# Mutating a minibinder against a DUF3782 protein

The target is a DUF3782 domain-containing protein from Gammaproteobacteria.

Target sequence: MTDDELKALVAGLAASQDRTDEQMKRTTQNLNRIGAKLGRLGELYGNIGKNQGDVAEEFFFNSLANDTHLGDIHFDDIEKNNHKRRGKTEEEYDIIMTNGNAIGIVEVKYKAHENDLDKLDRKMRNFKQLFPIYQNYKQYGAIASFHINDDAKKEALRRGYFVLQRRGKLVHTESSDHLTVL

Starting binder sequence: HNPGNDEGLSPEEKAERKRLRKELWALARQANAEVGVVDKYSAQGNDFMAKVALRELAYIISSAMKVLAKLQ

All structures and binding effects here are computed predictions, not experimental measurements.

## Variant 1: Y59L and L68K

The starting binder is the first reference. On its second helix, Tyr59 rests against target Tyr110 and His147, while Leu68 grazes target Met24 and Thr28. Introducing Y59L and L68K decreases predicted affinity, so neither is kept. The variant cannot be placed reliably on the target, leaving the cause open.

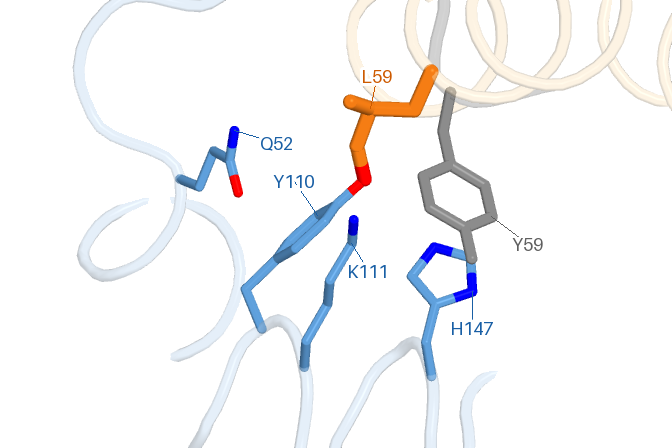
Y59L, with the old side chain gray, the new one orange, and target Gln52, Tyr110, Lys111 and His147 blue. Each close-up shows one of several predicted models, with close polar atoms joined by dashes; the text goes by what most predictions agree on, which may be fewer bonds.

## Variant 2: F48P

Phe48, early in the binder's second helix, lies against target Glu58 and Phe59. The F48P variant is expected to bind more strongly than the reference, and replaces it. Proline only brushes Glu58, and contacts change elsewhere, with no clear explanation for the gain.

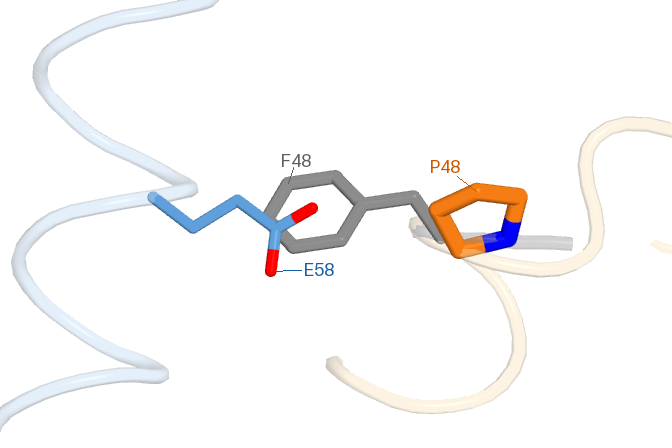
F48P beside target Glu58, with the old binder overlaid on the new pose.

## Variant 3: I61R

In this reference, Ile61 on the second helix touches target Leu9 and Leu13. For the I61R variant, computed binding strength shrinks, and the reference stands. Arginine hydrogen-bonds to the backbone of target Leu31 and meets Ile34 and Gly35. However, the binder shifts and loses first-helix contacts with target Thr27 and Leu31, which may outweigh the new bond.

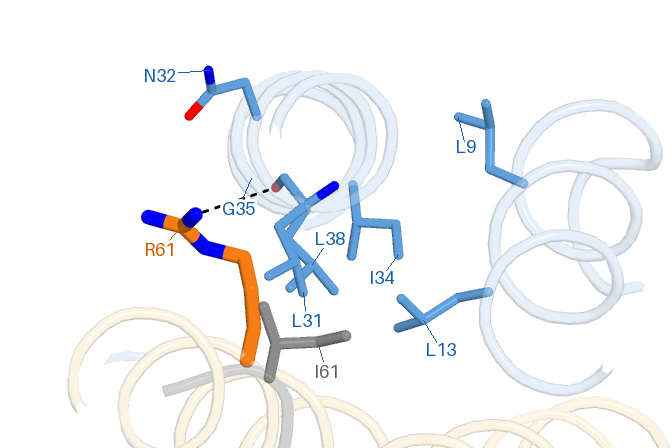
I61R with target Leu9, Leu13, Leu31, Ile34 and Gly35.

## Variant 4: P48F, R55A and I61R

Binder Pro48 grazes target Glu58, Arg55 in the second helix leans on target Gln52 and Val55, and Ile61 meets target Leu9 and Leu13. Following P48F, R55A and I61R, predicted affinity increases greatly, making this the reference.

The pose shifts, and Phe48 regains target Glu58 and Phe59. Ala55 forms backbone hydrogen bonds with target Gln52 and Tyr110, while Arg61 bonds to the backbone of target Leu31. Since I61R alone is unfavorable, its effect may depend on its companions: perhaps the small alanine lets the helix settle closer. No single mutation can take the credit.

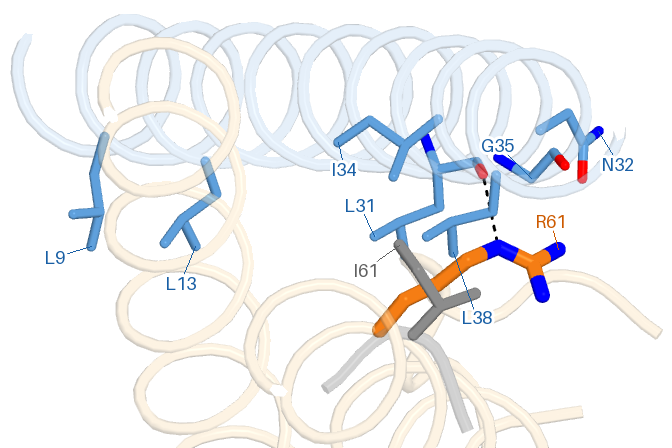
I61R among target Leu9, Leu13, Leu31, Ile34, Gly35 and Leu38.

## Variant 5: L68R

Binder Leu68 now sits against target Thr28. Following L68R, the binder is predicted to bind about as tightly as the reference, which stays. Arginine hydrogen-bonds to Thr28, apparently an even trade at a threonine, which offers both a methyl and a hydroxyl group.

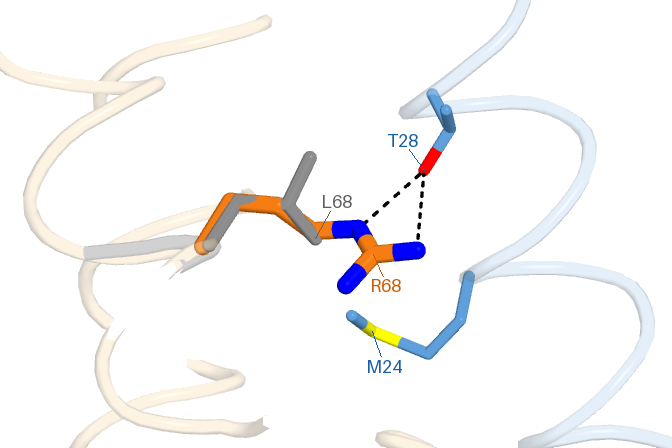
L68R near target Met24 and Thr28.

## Variant 6: E56L

Glu56, midway along the binder's second helix, hydrogen-bonds to target Tyr110 and His147 and also has a backbone bond with Tyr110. Introducing E56L sharply decreases modelled affinity, so glutamate stays. Of those bonds, only the backbone one survives. Leucine's side chain cannot accept hydrogen bonds, which probably explains the loss.

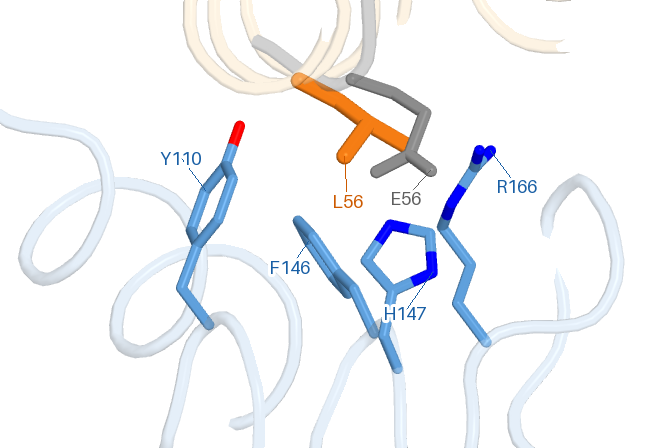
E56L with target Tyr110, Phe146, His147 and Arg166.

## Variant 7: W25F and R61H

Trp25 on the binder's first helix covers target Thr20, Gln23, Met24 and Thr27. Binder Arg61 bonds to the backbone of target Leu31 and lies along Ile34, Gly35 and Leu38. The W25F and R61H variant is expected to bind on par with the reference and is not adopted. Phenylalanine gives up only Thr20, and histidine preserves arginine's contacts, so both seem adequate substitutes.

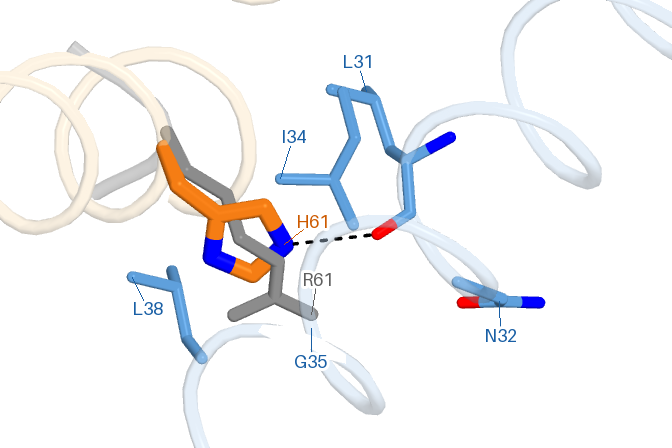
R61H beside target Leu31, Ile34, Gly35 and Leu38.

## Variant 8: N2H, G4D and S42A

In the binder's opening loop, Asn2 skims target Asp21 and Gly4 makes a backbone hydrogen bond with target Gln17. Ser42, late in the first helix, grazes target Tyr45. For the N2H, G4D and S42A variant, predicted binding strength persists, and the reference is unchanged. His2 finds no stable partner, Asp4 loses the bond, and Ala42 still grazes Tyr45, suggesting that these contacts contribute little.

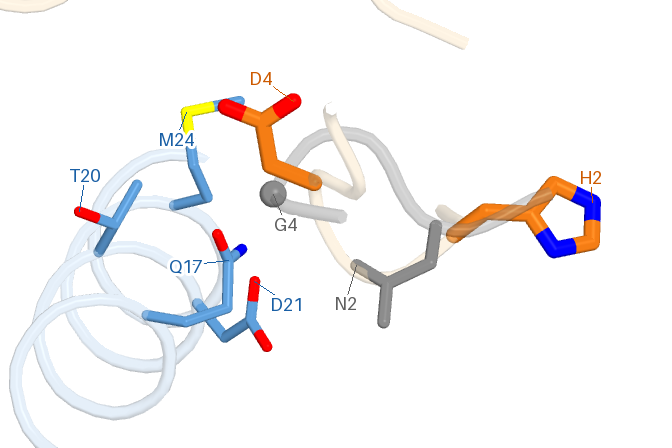
G4D and N2H with target Gln17, Thr20, Asp21 and Met24.

## Variant 9: L24Y

Leu24 on the binder's first helix contacts target Met24 and Thr27. Computed affinity following L24Y is maintained, and leucine is retained. Tyrosine keeps both contacts, reaches target Leu31 and hydrogen-bonds to Thr28. Binder Leu68 loses its own contact with Thr28, possibly cancelling the benefit.

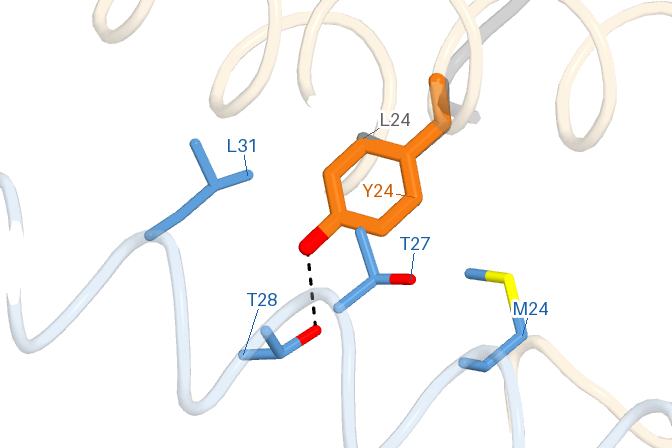
L24Y against target Met24, Thr27, Thr28 and Leu31.

## Variant 10: G4S, S42I and Y59Q

Binder Gly4 bonds to target Gln17, Ser42 brushes target Tyr45, and Tyr59 spans target Tyr110, Lys111 and His147. Following G4S, S42I and Y59Q, the binder is predicted to bind less tightly, so all are dropped. Ser4 adds a hydrogen bond to target Asp21 and Ile42 meets target Leu41 and Tyr45, but Gln59 misses His147. Losing the aromatic ring is a plausible cause, though it is not isolated here.

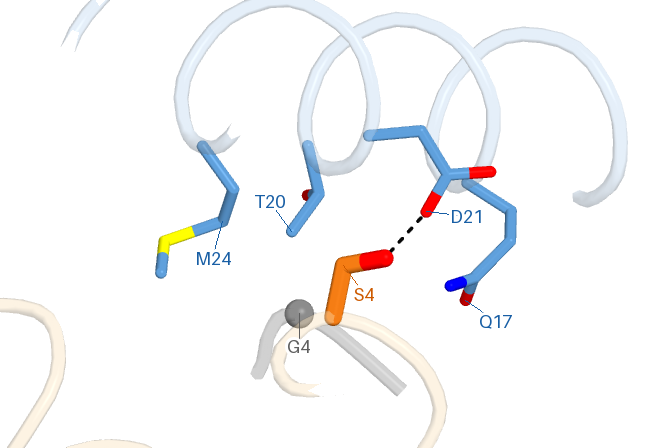
G4S near target Gln17, Thr20, Asp21 and Met24.

## Variant 11: D47N and A55R

Asp47, at the start of the binder's second helix, touches target Tyr45. Binder Ala55 sits against target Val55 and has backbone bonds with Gln52 and Tyr110. Introducing D47N and A55R greatly decreases predicted affinity, and the reference holds. Asn47 keeps Tyr45, while Arg55 hydrogen-bonds to Gln52 but lacks alanine's backbone bonds. This fits a preference for a small residue at 55, although the lost charge at 47 could also matter.

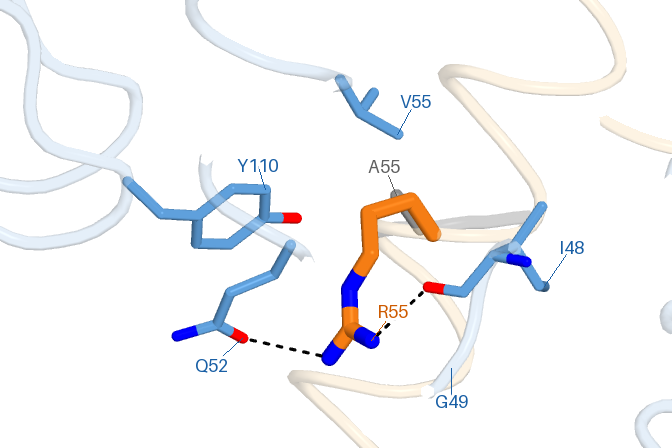
A55R with target Ile48, Gly49, Gln52, Val55 and Tyr110.

## Variant 12: N46D and L54I

Asn46, in the loop between the binder's helices, has no lasting target contact. Leu54 on the second helix nestles among target Leu38, Leu41, Tyr45 and Ile48. The N46D and L54I variant is expected to show stronger binding and becomes the reference.

Asp46 forms a salt bridge with target Lys169. Ile54 keeps all of leucine's partners except Leu38, and binder Val38 gains target Leu41. The new charge pair is a likely contributor, but repacking may help too.

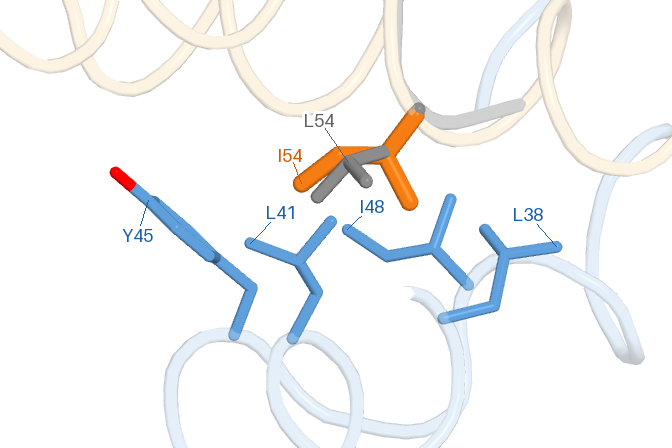
L54I among target Leu38, Leu41, Tyr45 and Ile48.

## Variant 13: D39A and R61V

Asp39 on the binder's first helix forms a salt bridge with target Lys37, and binder Arg61 bonds to the backbone of target Leu31. For the D39A and R61V variant, modelled binding strength shrinks severely, so neither is kept. Both polar links vanish, although Val61 still touches target Ile34 and Leu38. Neither nonpolar side chain can replace them, and either loss could be responsible.

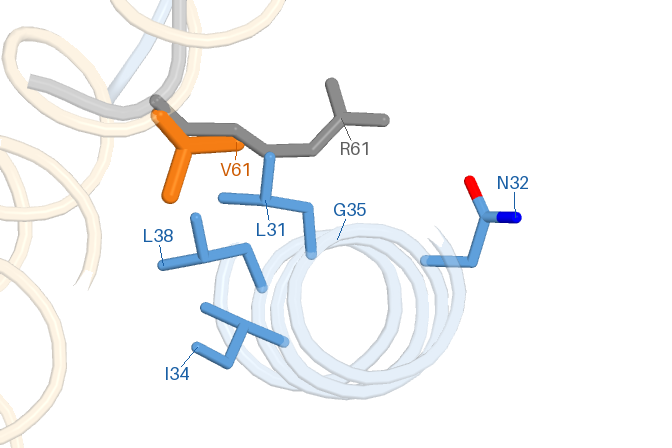
R61V beside target Leu31, Ile34, Gly35 and Leu38.

## Variant 14: A31M

Ala31 on the binder's first helix just reaches target Ile34. Predicted affinity following A31M decreases, and alanine stays. Methionine meets target Leu31, while the helix gains contacts with target Val10 and Leu13 and loses others with Thr20 and Thr27. The added bulk may disturb how the helices fit together.

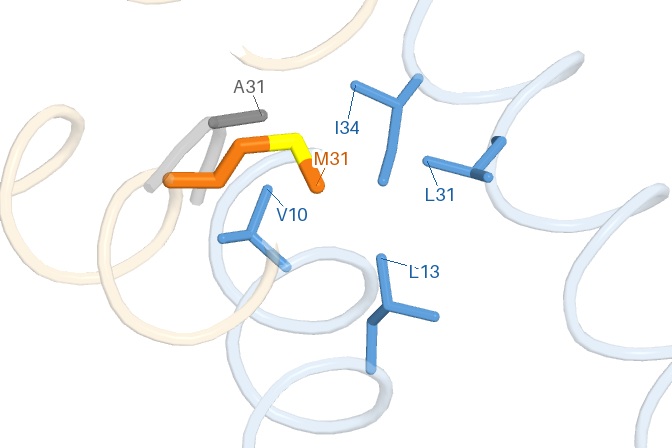
A31M with target Val10, Leu13, Leu31 and Ile34.

## Variant 15: N32F, Y41G and L68Y

On the binder's first helix, Asn32 hydrogen-bonds to target Asn30 and Tyr41 leans on target Lys169. Binder Leu68 touches target Thr28. Following N32F, Y41G and L68Y, the binder is predicted to bind far less tightly, and the reference remains.

Phe32 loses the hydrogen bond, Gly41 has no stable contact, and Tyr68 only skims the target. The salt bridge from binder Asp46 to Lys169 also disappears, perhaps because Tyr41 helps position that lysine. The individual effects cannot be separated.

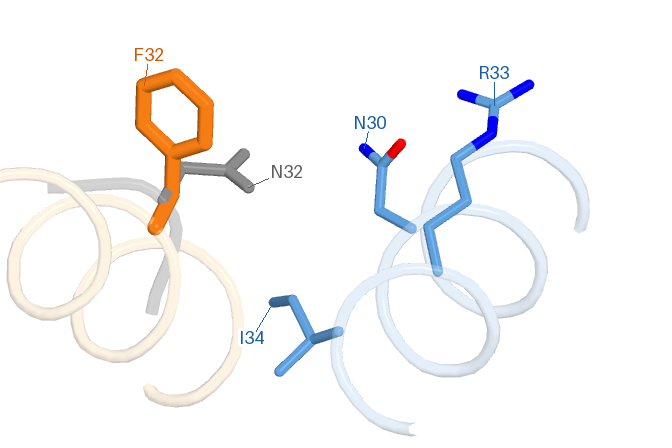
N32F near target Asn30, Arg33 and Ile34.

## The design with N46D, L54I, R55A and I61R

Variant 12 is the best overall, with a confidently modelled interface and far stronger predicted binding than the start.

Final binder sequence: HNPGNDEGLSPEEKAERKRLRKELWALARQANAEVGVVDKYSAQGDDFMAKVAIAELAYIRSSAMKVLAKLQ

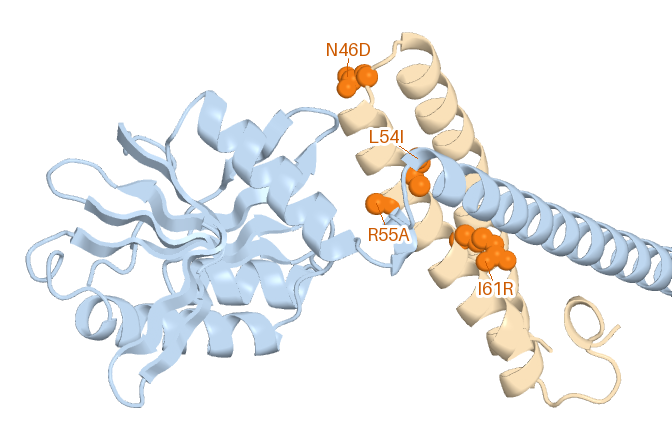
The final complex, with the target pale blue, the binder pale orange and side chains that differ from the start as orange spheres.

## What the predictions favor

On the binder's second helix, the predictions favor a hydrogen-bond acceptor at 56, facing target Tyr110 and His147. Combined mutations also point to a small residue at 55, an aromatic ring at 59, and a branched hydrophobic residue at 54 against target Leu41, Tyr45 and Ile48. With binder Phe48 and Ala55 present, position 61 suits arginine or histidine, both able to bond to the backbone of target Leu31.

Elsewhere, the favored binder places acidic residues at 39 and 46, opposite target Lys37 and Lys169, and keeps Asn32 and Tyr41. Binder positions 2, 4, 24, 25, 42 and 68 each tolerate at least one substitution.

The clearest things to avoid are a nonpolar side chain at 56 and extra bulk at 31. Less directly, the predictions argue against a long side chain at 55 and against stripping the polar contacts from 32, 39 and 61.